The target is a bacterial type II toxin-antitoxin system toxin of the RelE/ParE family.

Target sequence: MNGWQLRFDKKAFRSLEKLSKPDRLRVRRFVDERLLSMDNPRALGKPLTGGLSGLWRYRIGNIRLVAQIRDDELIILVLKLGHRKEIYR

Starting minibinder: SKLYEAALFGEELIIVEIKDEKSLDKFLEKVPEKKREEVKKIVEEYLKKGEDFLVTLSKVKGKLYLAVFKVEEEKNSNPSIVSLSNVIKLNN

Co-folded model of the target and the binder:
């Protein structure tokens, strides 16, 4: 019933190829079953601070997803996707 | 839906940016030989339009999927947004 849509930045999109199949399936399930089905996608994430202020982080097992939430367009724009050690550089 | 899931979340996923005939030819080397003409014809249509795009090749339960994604840049240090344009289940 909500109109949220997932989109990827090109760099984040390219990183999908580097995920293992199980990790890609976990991301898909999280997105489809939890993230896009909620009225407020922020509820599942943590706000980031400092140089990443305004962005939101989601935990999906060992995978971290960092997104910009665009309320006007109802878009969750994935900016980073990968293992936690690769995200916080 | 099911088609976008096959495009991104398959068992074997290859993502390639296609800019010209050379990058198309390199991508085709990764496509099974019997599917190459079908894939070439589809991707050439997008090359003719002159827009930036990415292609994916993904395998789900033995079936092969080709997807084309448009890349649209936003101004002033904004990210490039990737949007699904087409998904095609390639015949056996």
């Amino acid at each position: 019933m909500n109109g949220w849509q997932l989109r990827f930045d090109k760099k984040a999109f390219r990183s999908l190829e580097k995920l293992s199949k199980p990790d890609r399936l976990r991301v898909r399930r999280f997105v489809d079953e939890r993230l896009l089905s909620m009225d407020n996608p922020r509820a599942l994430g943590k706000p980031l601070t400092g140089g990443l202020s305004g962005l939101w982080r989601y935990r999906i097992g060992n995978i971290r997803l960092v997104a910009q939430i665009r309320d006007d367009e109802l878009i969750i724009l994935v900016l980073k996707l990968g293992h936690r050690k690769e995200i916080y550089r | 839906s099911k088609l976008y899931e096959a495009a991104l979340f398959g068992e074997e996923l290859i993502i390639v940016e296609i800019k010209d005939e050379k990058s198309l030819d390199k991508f085709l080397e990764k496509v099974p030989e019997k599917k190459r003409e079908e894939v070439k014809k589809i991707v050439e249509e997008y090359l003719k339009k002159g827009e930036d795009f990415l292609v994916t090749l993904s395998k789900v339960k033995g079936k092969l999927y080709l997807a084309v994604f448009k890349v649209e840049e936003e101004k002033n240090s904004n990210p490039s947004i990737v949007s699904l344009s087409n998904v095609i289940k390639l015949n056996n």

All structures and binding effects here are computed predictions, not measurements, and they may be mistaken.

## Mutant 1: I15->K

With I15->K, predicted affinity decreased sharply. In the parent, the best design so far, I15 sat on the binder's first strand and lay against target F13, R14 and E17. The mutant could not be placed on the target with confidence, but a charged lysine probably suits the F13 ring and the positive R14 poorly.

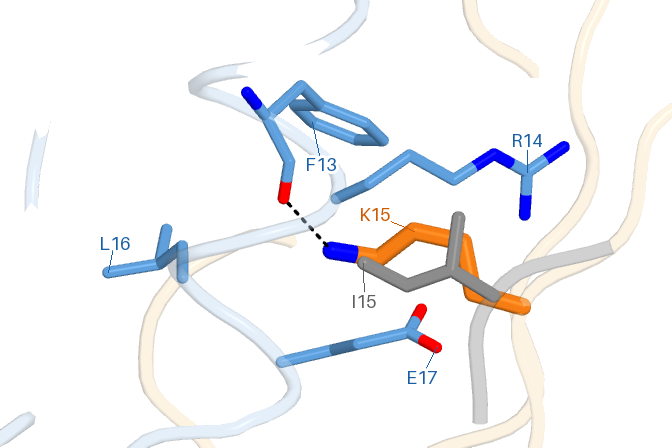
I15->K near target F13, R14, L16 and E17, with the old side chain in gray, the new one in orange and the target's residues in blue. In every panel, a dashed line is a polar contact in that particular model; the text counts only contacts that most of the models share.

## Mutant 2: F69->V

F69->V, on the binder's third strand, left the modelled interaction essentially unchanged. Valine still touched target F13, as phenylalanine had, while binder L54 shifted from F13 to target R14. An aromatic ring was apparently dispensable here, and the parent was kept.

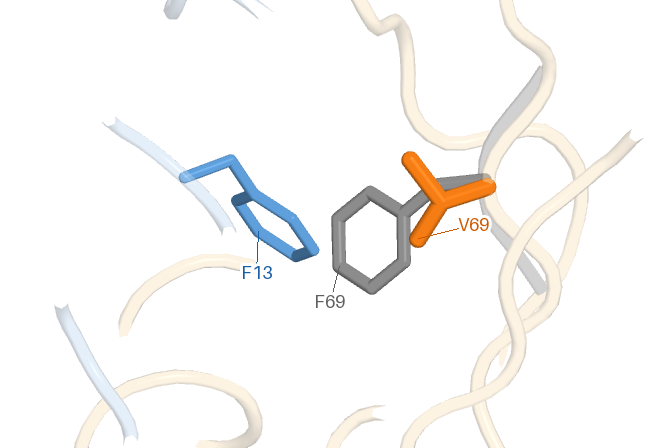
F69->V beside target F13.

## Mutant 3: L8->K, E11->L, I81->S

Combining L8->K, E11->L and I81->S made the modelled interaction much weaker, and no reliable binding pose emerged. In the parent, L8 had rested on target F13 and L16, E11 had formed a salt bridge with target K21, and I81 had lain against target R7 and L77. Two hydrophobic side chains and a charge pair disappeared at once, so the blame cannot be divided.

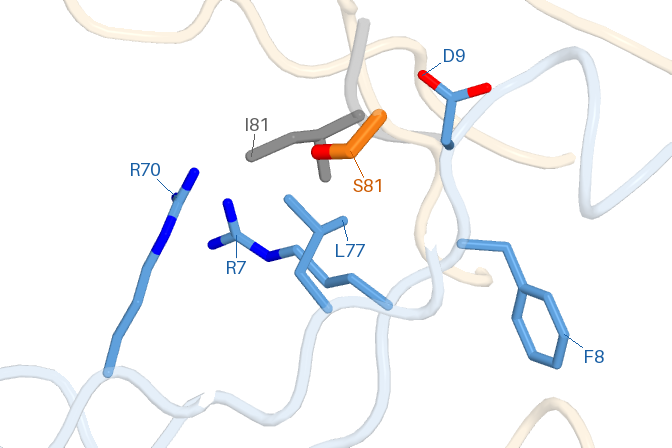
I81->S with target R7, F8, D9, R70 and L77.

## Mutant 4: I14->N, F69->L, V71->W

Predicted affinity decreased for I14->N, F69->L and V71->W together. The new residues had the same partners as the old: N14 grazed target E17, L69 touched target F13, and W71 met target K10. Farther away, binder L8 and L13 both lost target L16, and the salt bridge to target K21 broke. The binder may have settled differently, though no single mutation can be held responsible.

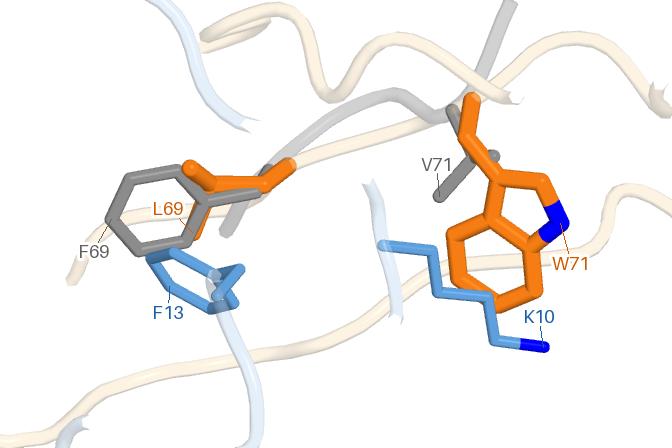
F69->L and V71->W beside target K10 and F13.

## Mutant 5: E11->N, I15->R, S80->M

The modelled interaction got weaker with E11->N, I15->R and S80->M. Neutral N11 still touched target K21 but lost both the salt bridge and the hydrogen bond to target R24. Binder R15 paired with target E17 while giving up F13 and R14. M80 preserved the hydrogen bonds to target D9 and K10, which use the binder's backbone. The new charge pair evidently did not offset the combined losses.

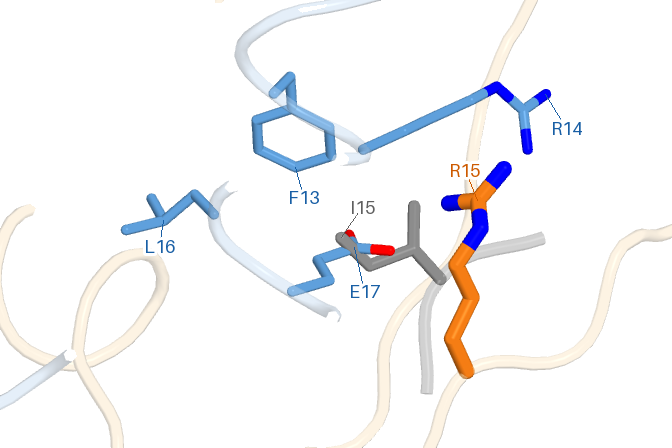
I15->R among target F13, R14, L16 and E17.

## Mutant 6: I15->R

On its own, I15->R decreased predicted affinity. Arginine touched target F13 and E17, but lost isoleucine's contact with R14 and the backbone hydrogen bond to E17. Nearby, binder G10, E11 and L13 each lost a contact too. Taken with the lysine mutant, this suggests that the site prefers a compact hydrophobe to a long positive side chain, despite the acid next door.

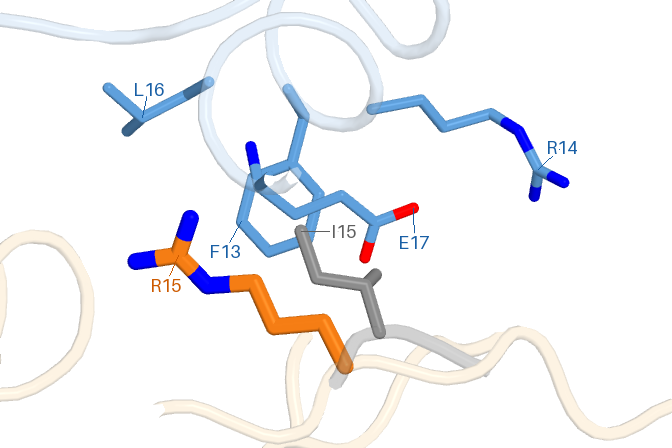
I15->R as a single mutation, with target F13, R14, L16 and E17.

## Mutant 7: L13->D

L13->D weakened the modelled interaction. Leucine had reached from the binder's first strand to target L16 and R24, whereas aspartate made no lasting contact. The hydrogen bond from binder G10 to R24 also vanished. A short acid might seem a good match for an arginine, but this position probably needs nonpolar bulk to cover L16.

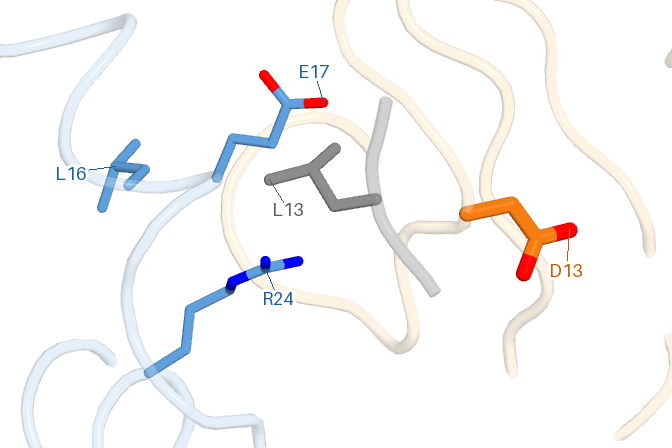
L13->D near target L16, E17 and R24.

## Mutant 8: E5->R

Predicted affinity increased with E5->R. In the binder's first helix, E5 had placed a negative charge close to target D32. Arginine formed a salt bridge with that aspartate and also reached target L36, so the gain plausibly came from turning repulsion into attraction. Next door, binder Y4 picked up contacts with target R7 and F8, although the K21 salt bridge was lost. This mutant became the parent.

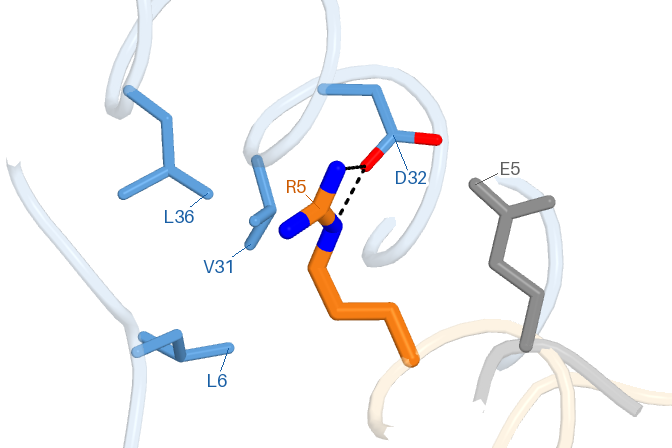
E5->R with target L6, V31, D32 and L36, with the old binder laid onto the new pose.

## Mutant 9: F69->I

F69->I gave a weaker modelled interaction than the new parent. Isoleucine still touched target F13, while binder Y4 let go of target F8 and binder R5 lost target L36. Since the similar valine had been tolerated in the earlier parent, the local contacts do not readily explain this result.

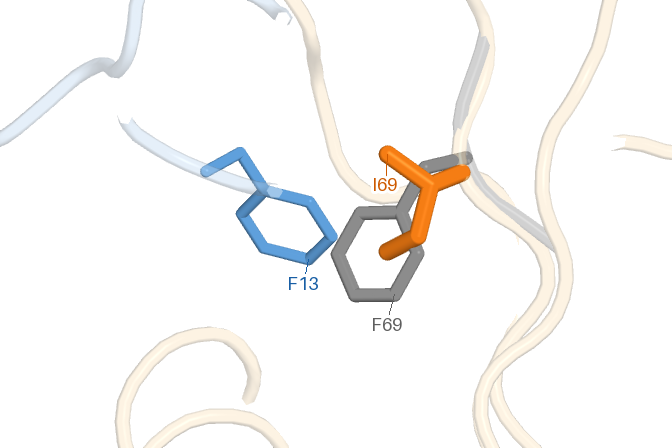
F69->I beside target F13.

## Mutant 10: Y4->I

After Y4->I, predicted affinity decreased. Tyrosine had extended from the binder's first helix to target R7 and F8, and had hydrogen bonded to the F8 backbone. Isoleucine made no persistent contact, probably because it is shorter and has no hydroxyl.

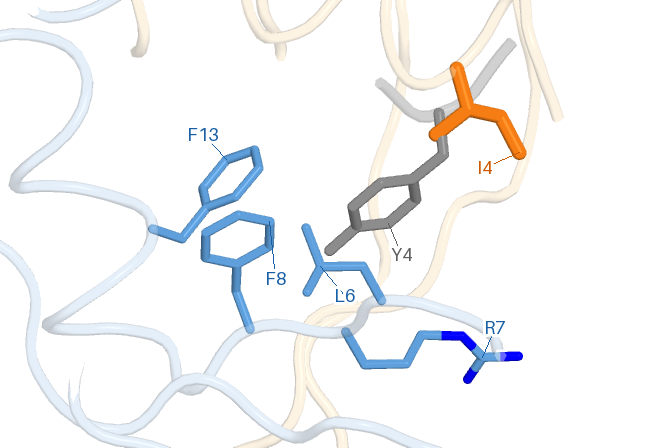
Y4->I with target L6, R7, F8 and F13.

## Mutant 11: F69->E

The modelled interaction became far weaker with F69->E. Glutamate still reached target F13, but binder Y4 lost its hold on target R7 and F8. Pressing a carboxylate against a hydrophobic ring likely means shedding water without gaining a charge partner, so a contact can survive while becoming unfavorable.

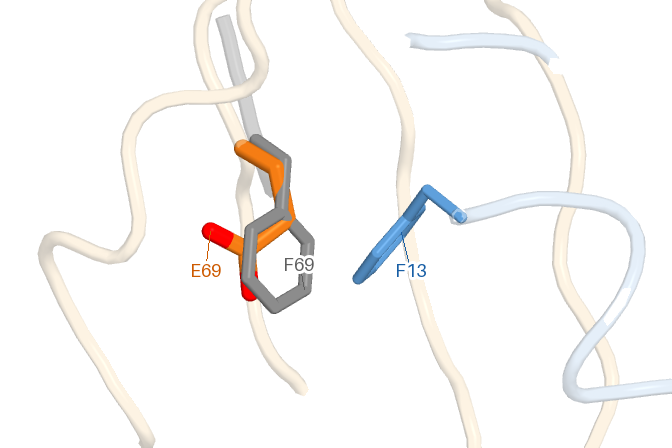
F69->E beside target F13.

## Mutant 12: E17->F

E17->F, in a binder loop, decreased predicted affinity. The parent's glutamate had formed salt bridges with both target K10 and R14. Phenylalanine lay against the same two residues but could not balance their charge, and binder I15 lost R14 as well. This positive patch seems to favor an acid over added bulk.

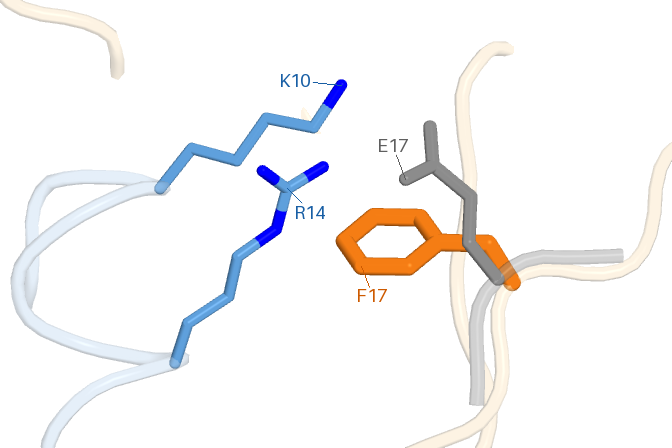
E17->F with target K10 and R14.

## Mutant 13: E11->D, L66->F, P79->I

Together, E11->D, L66->F and P79->I made the modelled interaction stronger. D11 kept the contact with target K21 and the backbone hydrogen bond to R24. Position 66, on the third strand, had no regular target contact before or after. In the loop before the fourth strand, I79 met target D9, L77 and L79, just as proline had.

Elsewhere, binder F9 gained target L6 and binder S80 regained a backbone hydrogen bond with target K10, while a few other polar contacts were lost. Isoleucine may fit the two leucines better, but the contacts offer no clear explanation and none of the mutations was tested alone. All three were carried into the new parent.

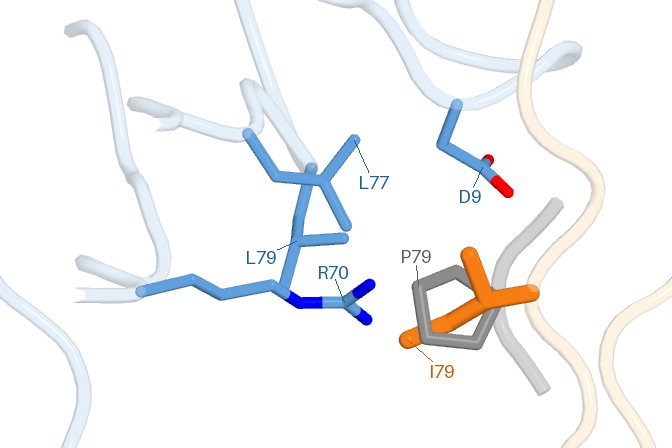
P79->I with target D9, R70, L77 and L79.

## Mutant 14: G10->A

Predicted affinity held about level with G10->A. This binder loop residue hydrogen bonded to target R24 through its backbone, which alanine did too. The extra methyl group added no contact, and the parent kept its glycine.

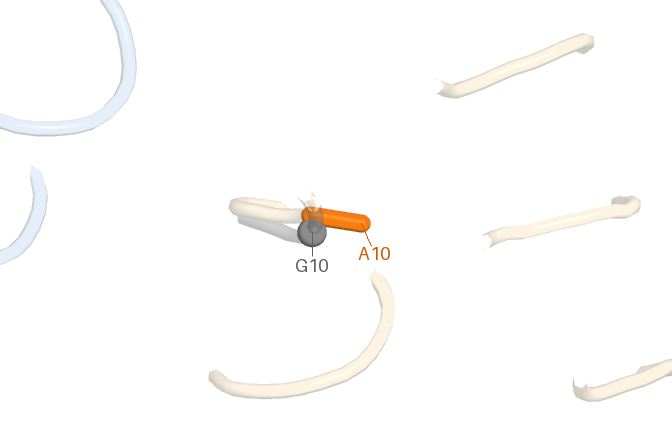
G10->A, with no target residue close enough to be drawn.

## Mutant 15: F69->Y

F69->Y made no appreciable difference to the modelled interaction. Tyrosine kept an aromatic ring against target F13, and its hydroxyl found no target partner. Binder L8 lost target F8 at little apparent cost, and the mutation was not adopted.

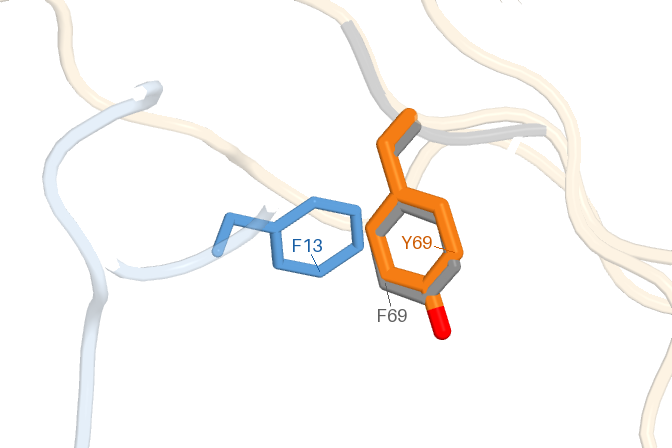
F69->Y beside target F13.

## Mutant 16: L54->Q

With L54->Q came a large decrease in predicted affinity. Leucine, on the binder's second strand, had lain against target K10 and F13, but glutamine held neither. Binder T56 also lost F13, and binder E17 lost its salt bridge to K10. The leucine probably supported this whole patch in a way that a polar amide could not.

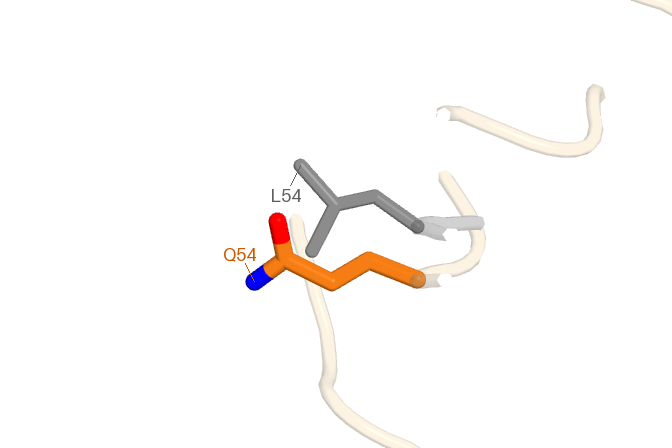
L54->Q, with the old binder laid onto the new pose and no target residue close enough to be drawn.

## Mutant 17: S83->T

S83->T left predicted affinity about where it was. Serine, on the binder's fourth strand, had made no stable target contact, and threonine only brushed target R7. The position seems peripheral, and the parent was retained.

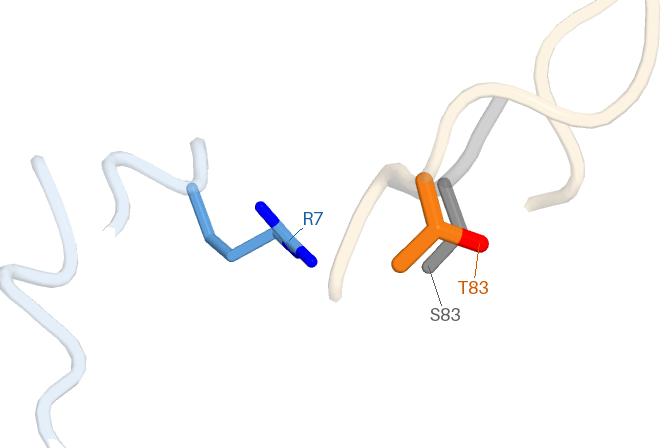
S83->T near target R7.

## What this target wants

The best design was mutant 13, which carried E5->R, E11->D, L66->F and P79->I. Its modelled interaction was much stronger than the starting design's, and its interface was predicted with confidence.

Final sequence: SKLYRAALFGDELIIVEIKDEKSLDKFLEKVPEKKREEVKKIVEEYLKKGEDFLVTLSKVKGKLYFAVFKVEEEKNSNISIVSLSNVIKLNN

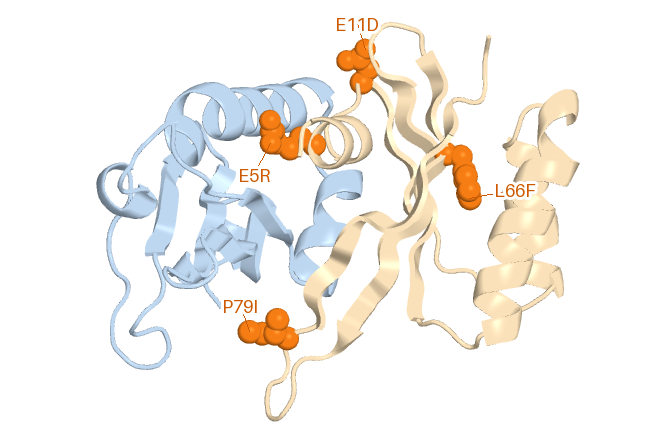
The whole final complex, with the target in pale blue, the binder in pale orange and the side chains that differ from the start as orange spheres.

The predictions favor a largely hydrophobic surface around target F13 and L16, supplied by binder L8, L13, I15, L54, F69 and V82. Single mutations support nonpolar side chains at 13, 15 and 54 most directly. Position 69 tolerated tyrosine and, in the starting design, valine, but not isoleucine or glutamate, so an aromatic ring looks the safest choice.

Around this core, the predictions favor matched charges: arginine at binder position 5 facing target D32, and an acid at 17 facing target K10 and R14. Tyrosine was preferable to isoleucine at position 4, although its contacts were not a steady feature of the final model.

Binder F9 against target L6, L16, V27 and R28, I79 and I81 near target L77, and backbone pairing of S80 and V82 with target K10 and F8 extended the interface, though none was tested alone. Binder positions 10 and 83 tolerated small changes. The main things to avoid, by these predictions, are charged or polar replacements for the hydrophobes covering target F13 and L16, an acid facing target D32, and the loss of the acid beside target K10.